Q: The target is a THUMP domain-containing protein from Bacillota, possibly just one domain of it, and the binder is a 66-residue minibinder.

Target sequence: MSELQLIATSAFGIESVVARELKWLGYGDQQVENGKVTFAGDEEAICRANIWLRTADRVLVKMGEFDALTFDELFEGTKALPWDEWLPEDAEFPVNGKSVDSKLASVPDCQAIVKKAIVEKMKQRYKRQWFEESGPLYRIEVSLLKDRATLAIDTSP

Starting binder: GKKHRKKKEEFEKLYKRLEKIFVEEKKKHYGSGGYSFDESKPKKEFKKYFKKFAHIFKYIFKKKKN

A: Every structure and every statement about binding here comes from computation, not experiment.

Q: What happens when the starting binder takes K26Y and I56D?

A: The modelled interaction gets much weaker. In the starting design, Lys26 on the binder's first helix rests against the target's Ile51, while Ile56 on the second helix packs against the target's Trp86 and Tyr138. The candidate has no reliable pose, so its new contacts are unknown. A charged aspartate probably suits that aromatic patch poorly, but the two mutations can't be judged separately.

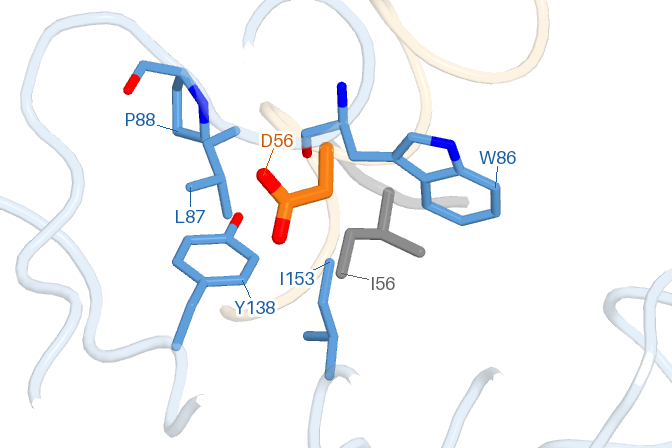
I56D, laid onto the earlier pose near the target's Trp86, Tyr138 and Ile153, with the old side chain gray, the new one orange and target residues blue. Throughout, dashed lines are the polar contacts of just the one model drawn; some don't hold up in repeat predictions, and the text doesn't count them.

Q: What does K64T do?

A: It is predicted to be harmful. Lys64, late in the binder's second helix, forms salt bridges with the target's Asp42 and Glu43 and lies against its Met1. Threonine is short and uncharged, and only grazes this area. The binder's Phe53 also loses its packing on the target's Asp154. The acidic patch seems to favor a long, positive side chain, and the starting design remains the template.

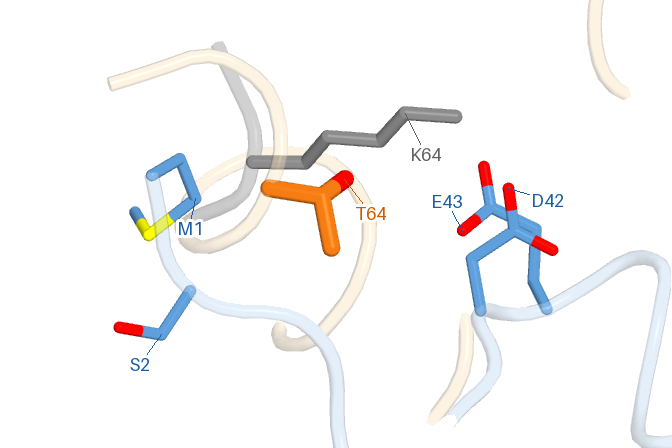
K64T beside the target's Met1, Ser2, Asp42 and Glu43.

Q: How does E25Q fare?

A: This candidate is predicted to bind far more weakly. Glu25, on the binder's first helix, makes a salt bridge with the target's Arg48 and packs against that arginine and Ile51. With glutamine, no dependable pose emerges. Since glutamine keeps nearly the same shape but drops the negative charge, the salt bridge is the likely missing piece.

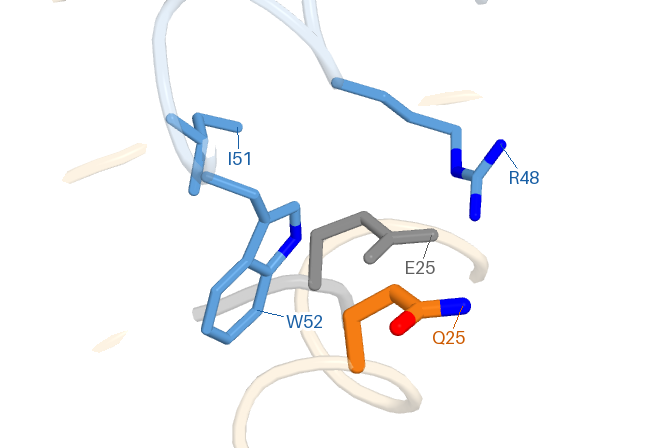
E25Q with the target's Arg48, Ile51 and Trp52.

Q: What about F22W?

A: The modelled interface improves. Phe22, on the binder's first helix, packs against the target's Ile51. Tryptophan keeps that contact and reaches the target's Cys47 as well, so its larger ring appears to cover more of a nonpolar stretch of the target's helix. This candidate becomes the template.

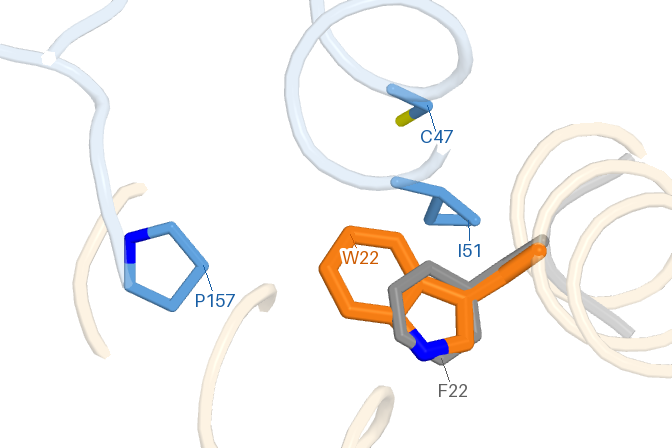
F22W near the target's Cys47, Ile51 and Pro157.

Q: What comes of I21L together with E25F?

A: The pair is predicted to be strongly deleterious. In the template, the binder's Ile21 lies against the target's Glu44 and Arg48. The binder's Glu25 pairs with that arginine and now also hydrogen bonds to the target's Trp52. The candidate can't be placed with confidence. Phenylalanine can supply neither polar interaction, which fits the E25Q result, though this pair alone doesn't settle the blame.

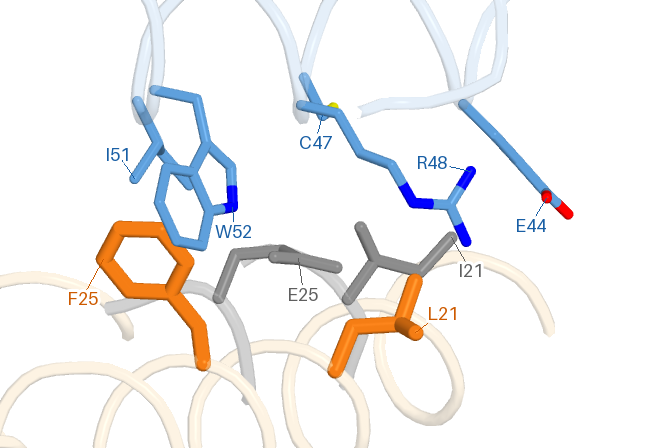
E25F and I21L, superimposed on the earlier pose by the target's Glu44, Arg48, Ile51 and Trp52.

Q: And I21L with I60A?

A: That combination is predicted to bind more tightly. Leu21 packs on the target's Glu44 and Arg48 just as isoleucine does. On the second helix, Ala60 keeps the contacts with the target's Leu4 and Glu43 but gives up Trp86. The binder's Leu18 also leaves the target's Cys47, and its His55 loses a hydrogen bond to the backbone of the target's Glu85.

These contacts don't explain the gain, and neither mutation can take sole credit. Both enter the template. Because Leu21 is accommodated here, E25F looks like the main problem in the previous candidate.

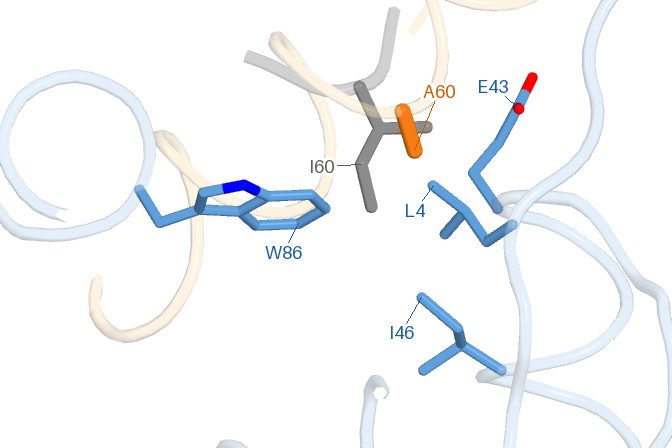
I60A among the target's Leu4, Glu43, Ile46 and Trp86.

Q: What is the effect of F53N?

A: The modelled interaction gets weaker. Phe53, on the binder's second helix, packs against the target's Tyr138 and Thr155. The smaller, polar asparagine only brushes those residues and Asp154. Lost ring packing may be the cost in this template, which keeps its phenylalanine.

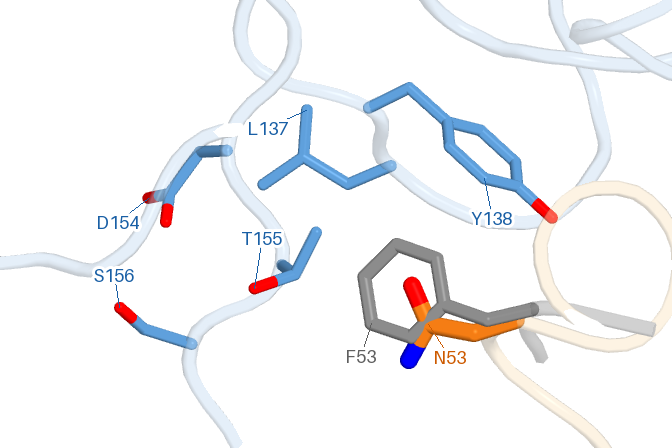
F53N near the target's Tyr138, Asp154 and Thr155.

Q: How do F46W, K52S and K62I work out together?

A: The modelled interface deteriorates sharply. All three sit on the binder's second helix. Lys52 lies against the target's Leu137, and its backbone hydrogen bonds to the target's Tyr138. Phe46 just skims the target's Cys47, and Lys62 has no stable contact. Serine might lose the packing, or tryptophan might crowd its surroundings, but without a credible pose the cause stays open.

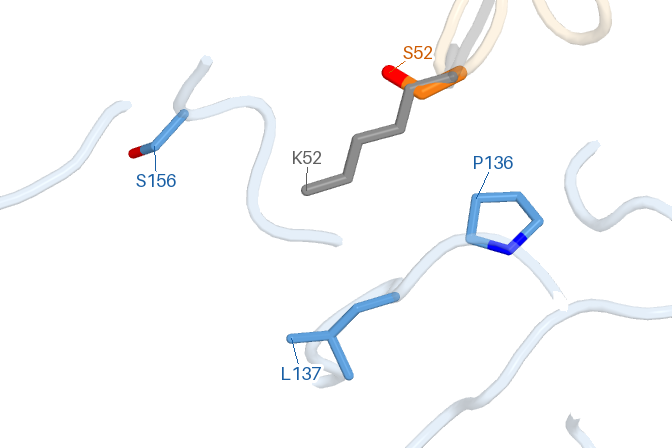
K52S, laid onto the earlier pose beside the target's Pro136, Leu137 and Ser156.

Q: What do K52Q and F61N do?

A: Together they are predicted to be beneficial. Gln52 keeps the backbone hydrogen bond to the target's Tyr138, and trades lysine's packing on the target's Leu137 for a hydrogen bond to that residue's backbone. A neutral amide plausibly suits the exposed backbone of this loop.

Further along the helix, Phe61 packs on the target's Glu43, whereas Asn61 hardly reaches it, and the binder's Leu14 loses that contact too. The new hydrogen bond may help, but its effect isn't isolated. Both mutations join the template.

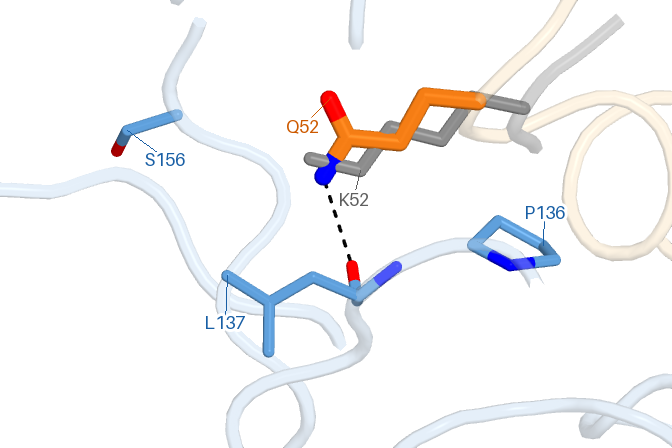
K52Q beside the target's Pro136, Leu137 and Ser156.

Q: What about H29S with F53N?

A: The pair is predicted to be neutral. His29, on the binder's first helix, touches the target's Ile51 and Trp52, and serine keeps only Trp52. Asn53 again gives up firm packing on the target's Tyr138 and Thr155. The contacts don't reveal why these losses have so little effect. The template is unchanged.

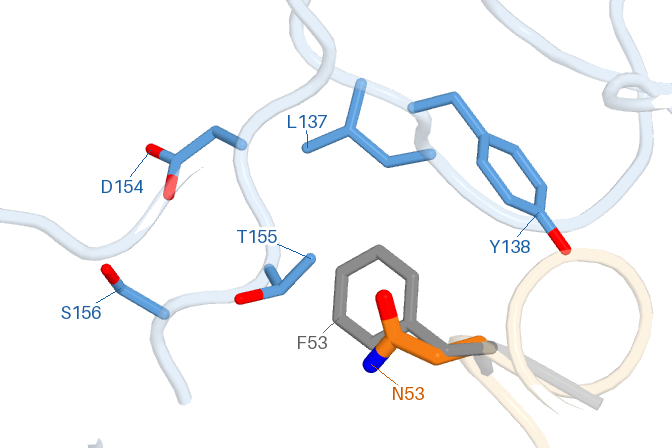
F53N with the target's Leu137, Tyr138, Asp154 and Thr155.

Q: What follows from A54K and F57L?

A: Predicted binding becomes far weaker. Phe57, on the binder's second helix, packs against Glu43, Ile46 and Cys47 on the target's helix, while the binder's Ala54 only just meets the target's Tyr138. No trustworthy pose is found for the candidate. Leucine may fill the ring's space poorly, or a long, charged lysine may not fit where alanine sits, and either could account for the result.

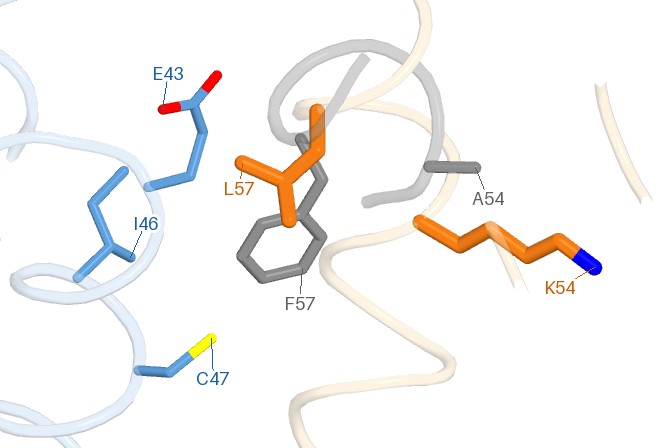
F57L and A54K by the target's Glu43, Ile46 and Cys47.

Q: How does Y49F turn out?

A: It is predicted to be deleterious. Tyr49, on the binder's second helix, hydrogen bonds to the target's Asn50 and to the backbone of its Thr155, and packs on Thr155 and Pro157. Phenylalanine stays against Pro157 and picks up the target's Ile46, but without the hydroxyl both hydrogen bonds disappear. The site seems to want a ring with a polar tip, so tyrosine stays.

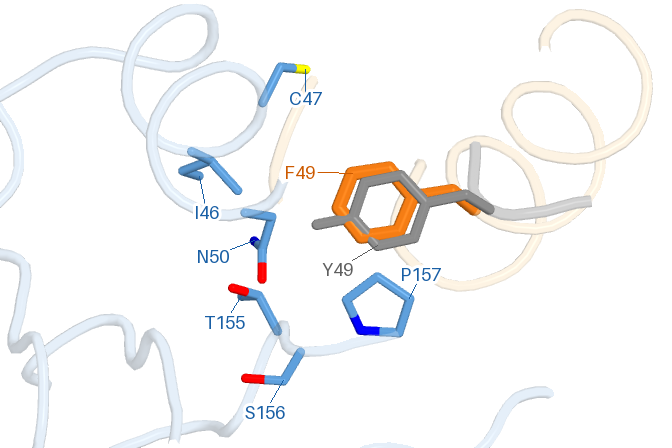
Y49F among the target's Ile46, Asn50, Thr155 and Pro157.

Q: What happens with W22R, Y30D and Y49I?

A: The modelled interaction gets much weaker, and the pose becomes too uncertain to read. Arginine replaces the binder's ring that covers the target's Cys47 and Ile51, and isoleucine lacks the hydroxyl that binds the target's Asn50 and Thr155. Both changes run against the earlier results at those positions. The binder's Tyr30 has only a glancing contact with the target's Ile51, but an aspartate there can't be ruled out as a contributor.

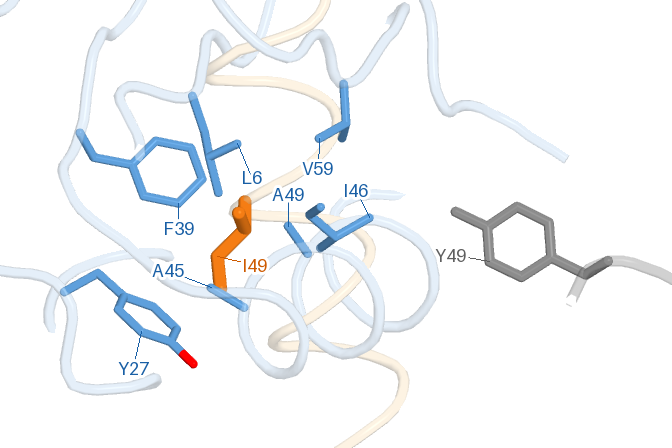
Y49I, superimposed on the earlier pose, with target residues including Ala45, Ile46 and Ala49.

Q: What about Y59Q, K63I and N66Q?

A: The set is predicted to be helpful. On the binder's second helix, Gln59 keeps tyrosine's packing against the target's Glu85 and Trp86 and adds a hydrogen bond to Glu85. Lys63 only grazes the start of the target chain, whereas Ile63 settles against the target's Leu4 and Trp86, a nonpolar surface that should suit it. At the binder's tail, Gln66 lightly touches the target's Ser2, where asparagine has no lasting contact.

Positions 59 and 63 offer the likeliest explanation, though no mutation is isolated. All three pass into the template.

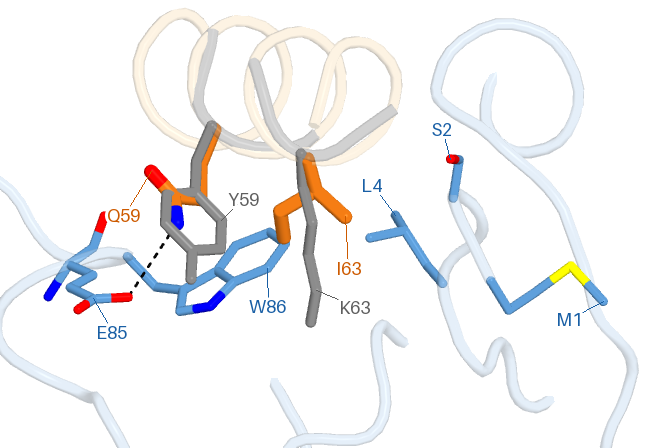
Y59Q and K63I near the target's Leu4, Glu85 and Trp86.

Q: How do H29S, F37A and F53N fare on this template?

A: They are predicted to be harmless, with no clear benefit. Ser29 keeps the target's Trp52 but loses its Ile51, and Asn53 has only faint contact around the target's Tyr138. Position 37 lies in a binder loop and stays off the interface as either residue. The binder's His55 gains a backbone hydrogen bond to the target's Tyr138, which might offset some lost packing. None of the mutations is kept.

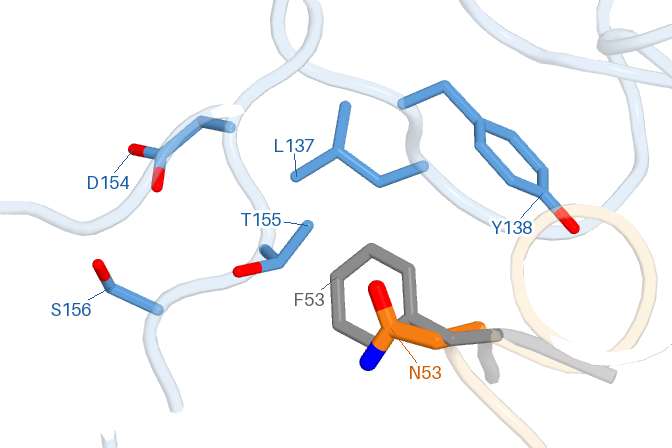
F53N by the target's Tyr138, Asp154, Thr155 and Ser156.

Q: And F53N by itself, on the same template?

A: The modelled interaction is about the same. The ring's packing on the target's Tyr138 and Thr155 again gives way to marginal contact, yet the earlier penalty is absent. The mutations adopted since then may make the binder less dependent on Phe53, though the contacts don't show how. The template stays as it is.

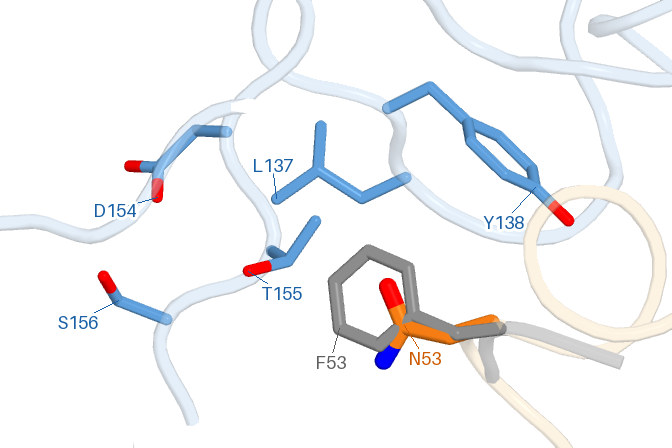
F53N next to the target's Leu137, Tyr138 and Thr155.

Q: What does the pair H29S and F53N do here?

A: It is predicted to be neutral once more. Ser29 holds only the target's Trp52, and Asn53 loosens the contact with the target's Tyr138 and Thr155. The binder's His55 gains a backbone hydrogen bond to that tyrosine, while its Gln52 loses one. Both mutated positions appear forgiving in this setting, but neither mutation is carried forward.

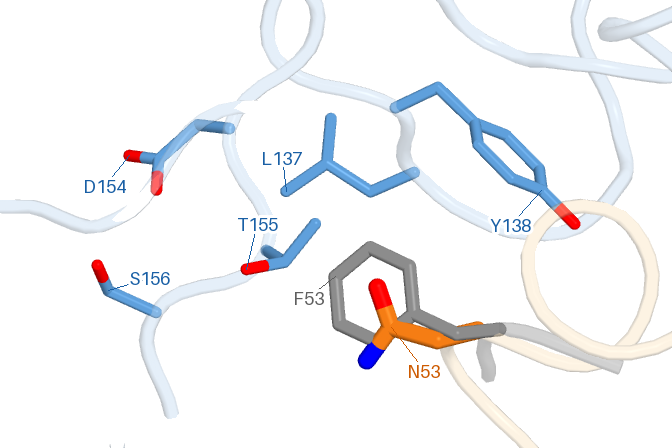
F53N alongside the target's Tyr138, Asp154 and Thr155.

Q: What is the result of K62R?

A: The modelled interface neither improves nor deteriorates appreciably. Position 62, on the binder's second helix, makes no steady target contact as lysine or arginine, and the positive charge is preserved. The binder's neighboring Ile63 loses its packing on the target's Leu4 without an evident penalty. The template keeps lysine.

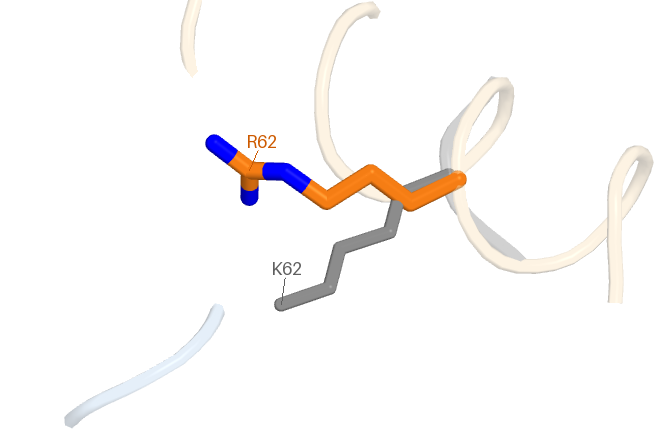
K62R, with no target residue close enough to be drawn.

Q: Which design is best overall?

A: It is the template established by Y59Q, K63I and N66Q, which also carries I21L, F22W, K52Q, I60A and F61N. It is predicted to bind far more tightly than the starting design, and its interface is modelled with confidence.

Final binder: GKKHRKKKEEFEKLYKRLEKLWVEEKKKHYGSGGYSFDESKPKKEFKKYFKQFAHIFKQANKIKKQ

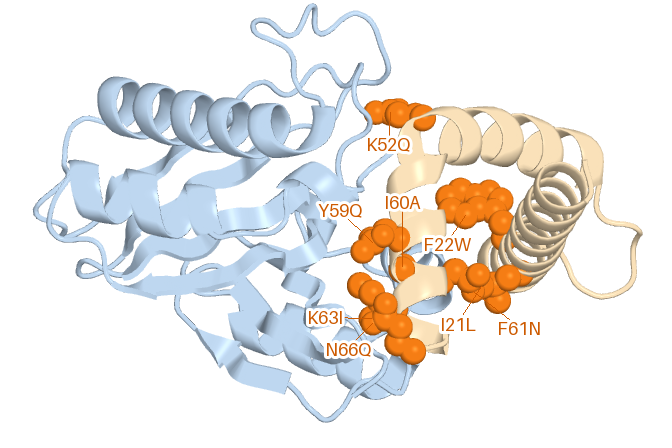
The whole final complex, with the target pale blue, the binder pale orange and side chains that differ from the start as orange spheres.

Q: What does this target want from a binder?

A: On the binder's first helix, the predictions favor a negative charge at 25 facing the target's Arg48, and a large aromatic ring at 22 over its Cys47 and Ile51. On the second helix, they favor tyrosine at 49 for hydrogen bonds to the target's Asn50 and Thr155, and a long, positive side chain at 64 for its Asp42 and Glu43. Single mutations support each of these choices.

With support only from combined mutations, they favor nonpolar packing from the binder's Ile56, Phe57 and Ile63 across the target's Leu4, Ile46, Trp86 and Tyr138. The same caution applies to leucine at 21, alanine at 60, and glutamines at 52 and 59 that hydrogen bond to the target's Leu137 backbone and Glu85. Binder positions 29, 37 and 62 tolerate the substitutions tried, as does 53 in the later templates.

The predictions argue against removing the charge at 25 or 64, or the hydroxyl at 49. Less certainly, they discourage charged side chains at 22, 54 or 56, and replacing the ring at 57 with leucine.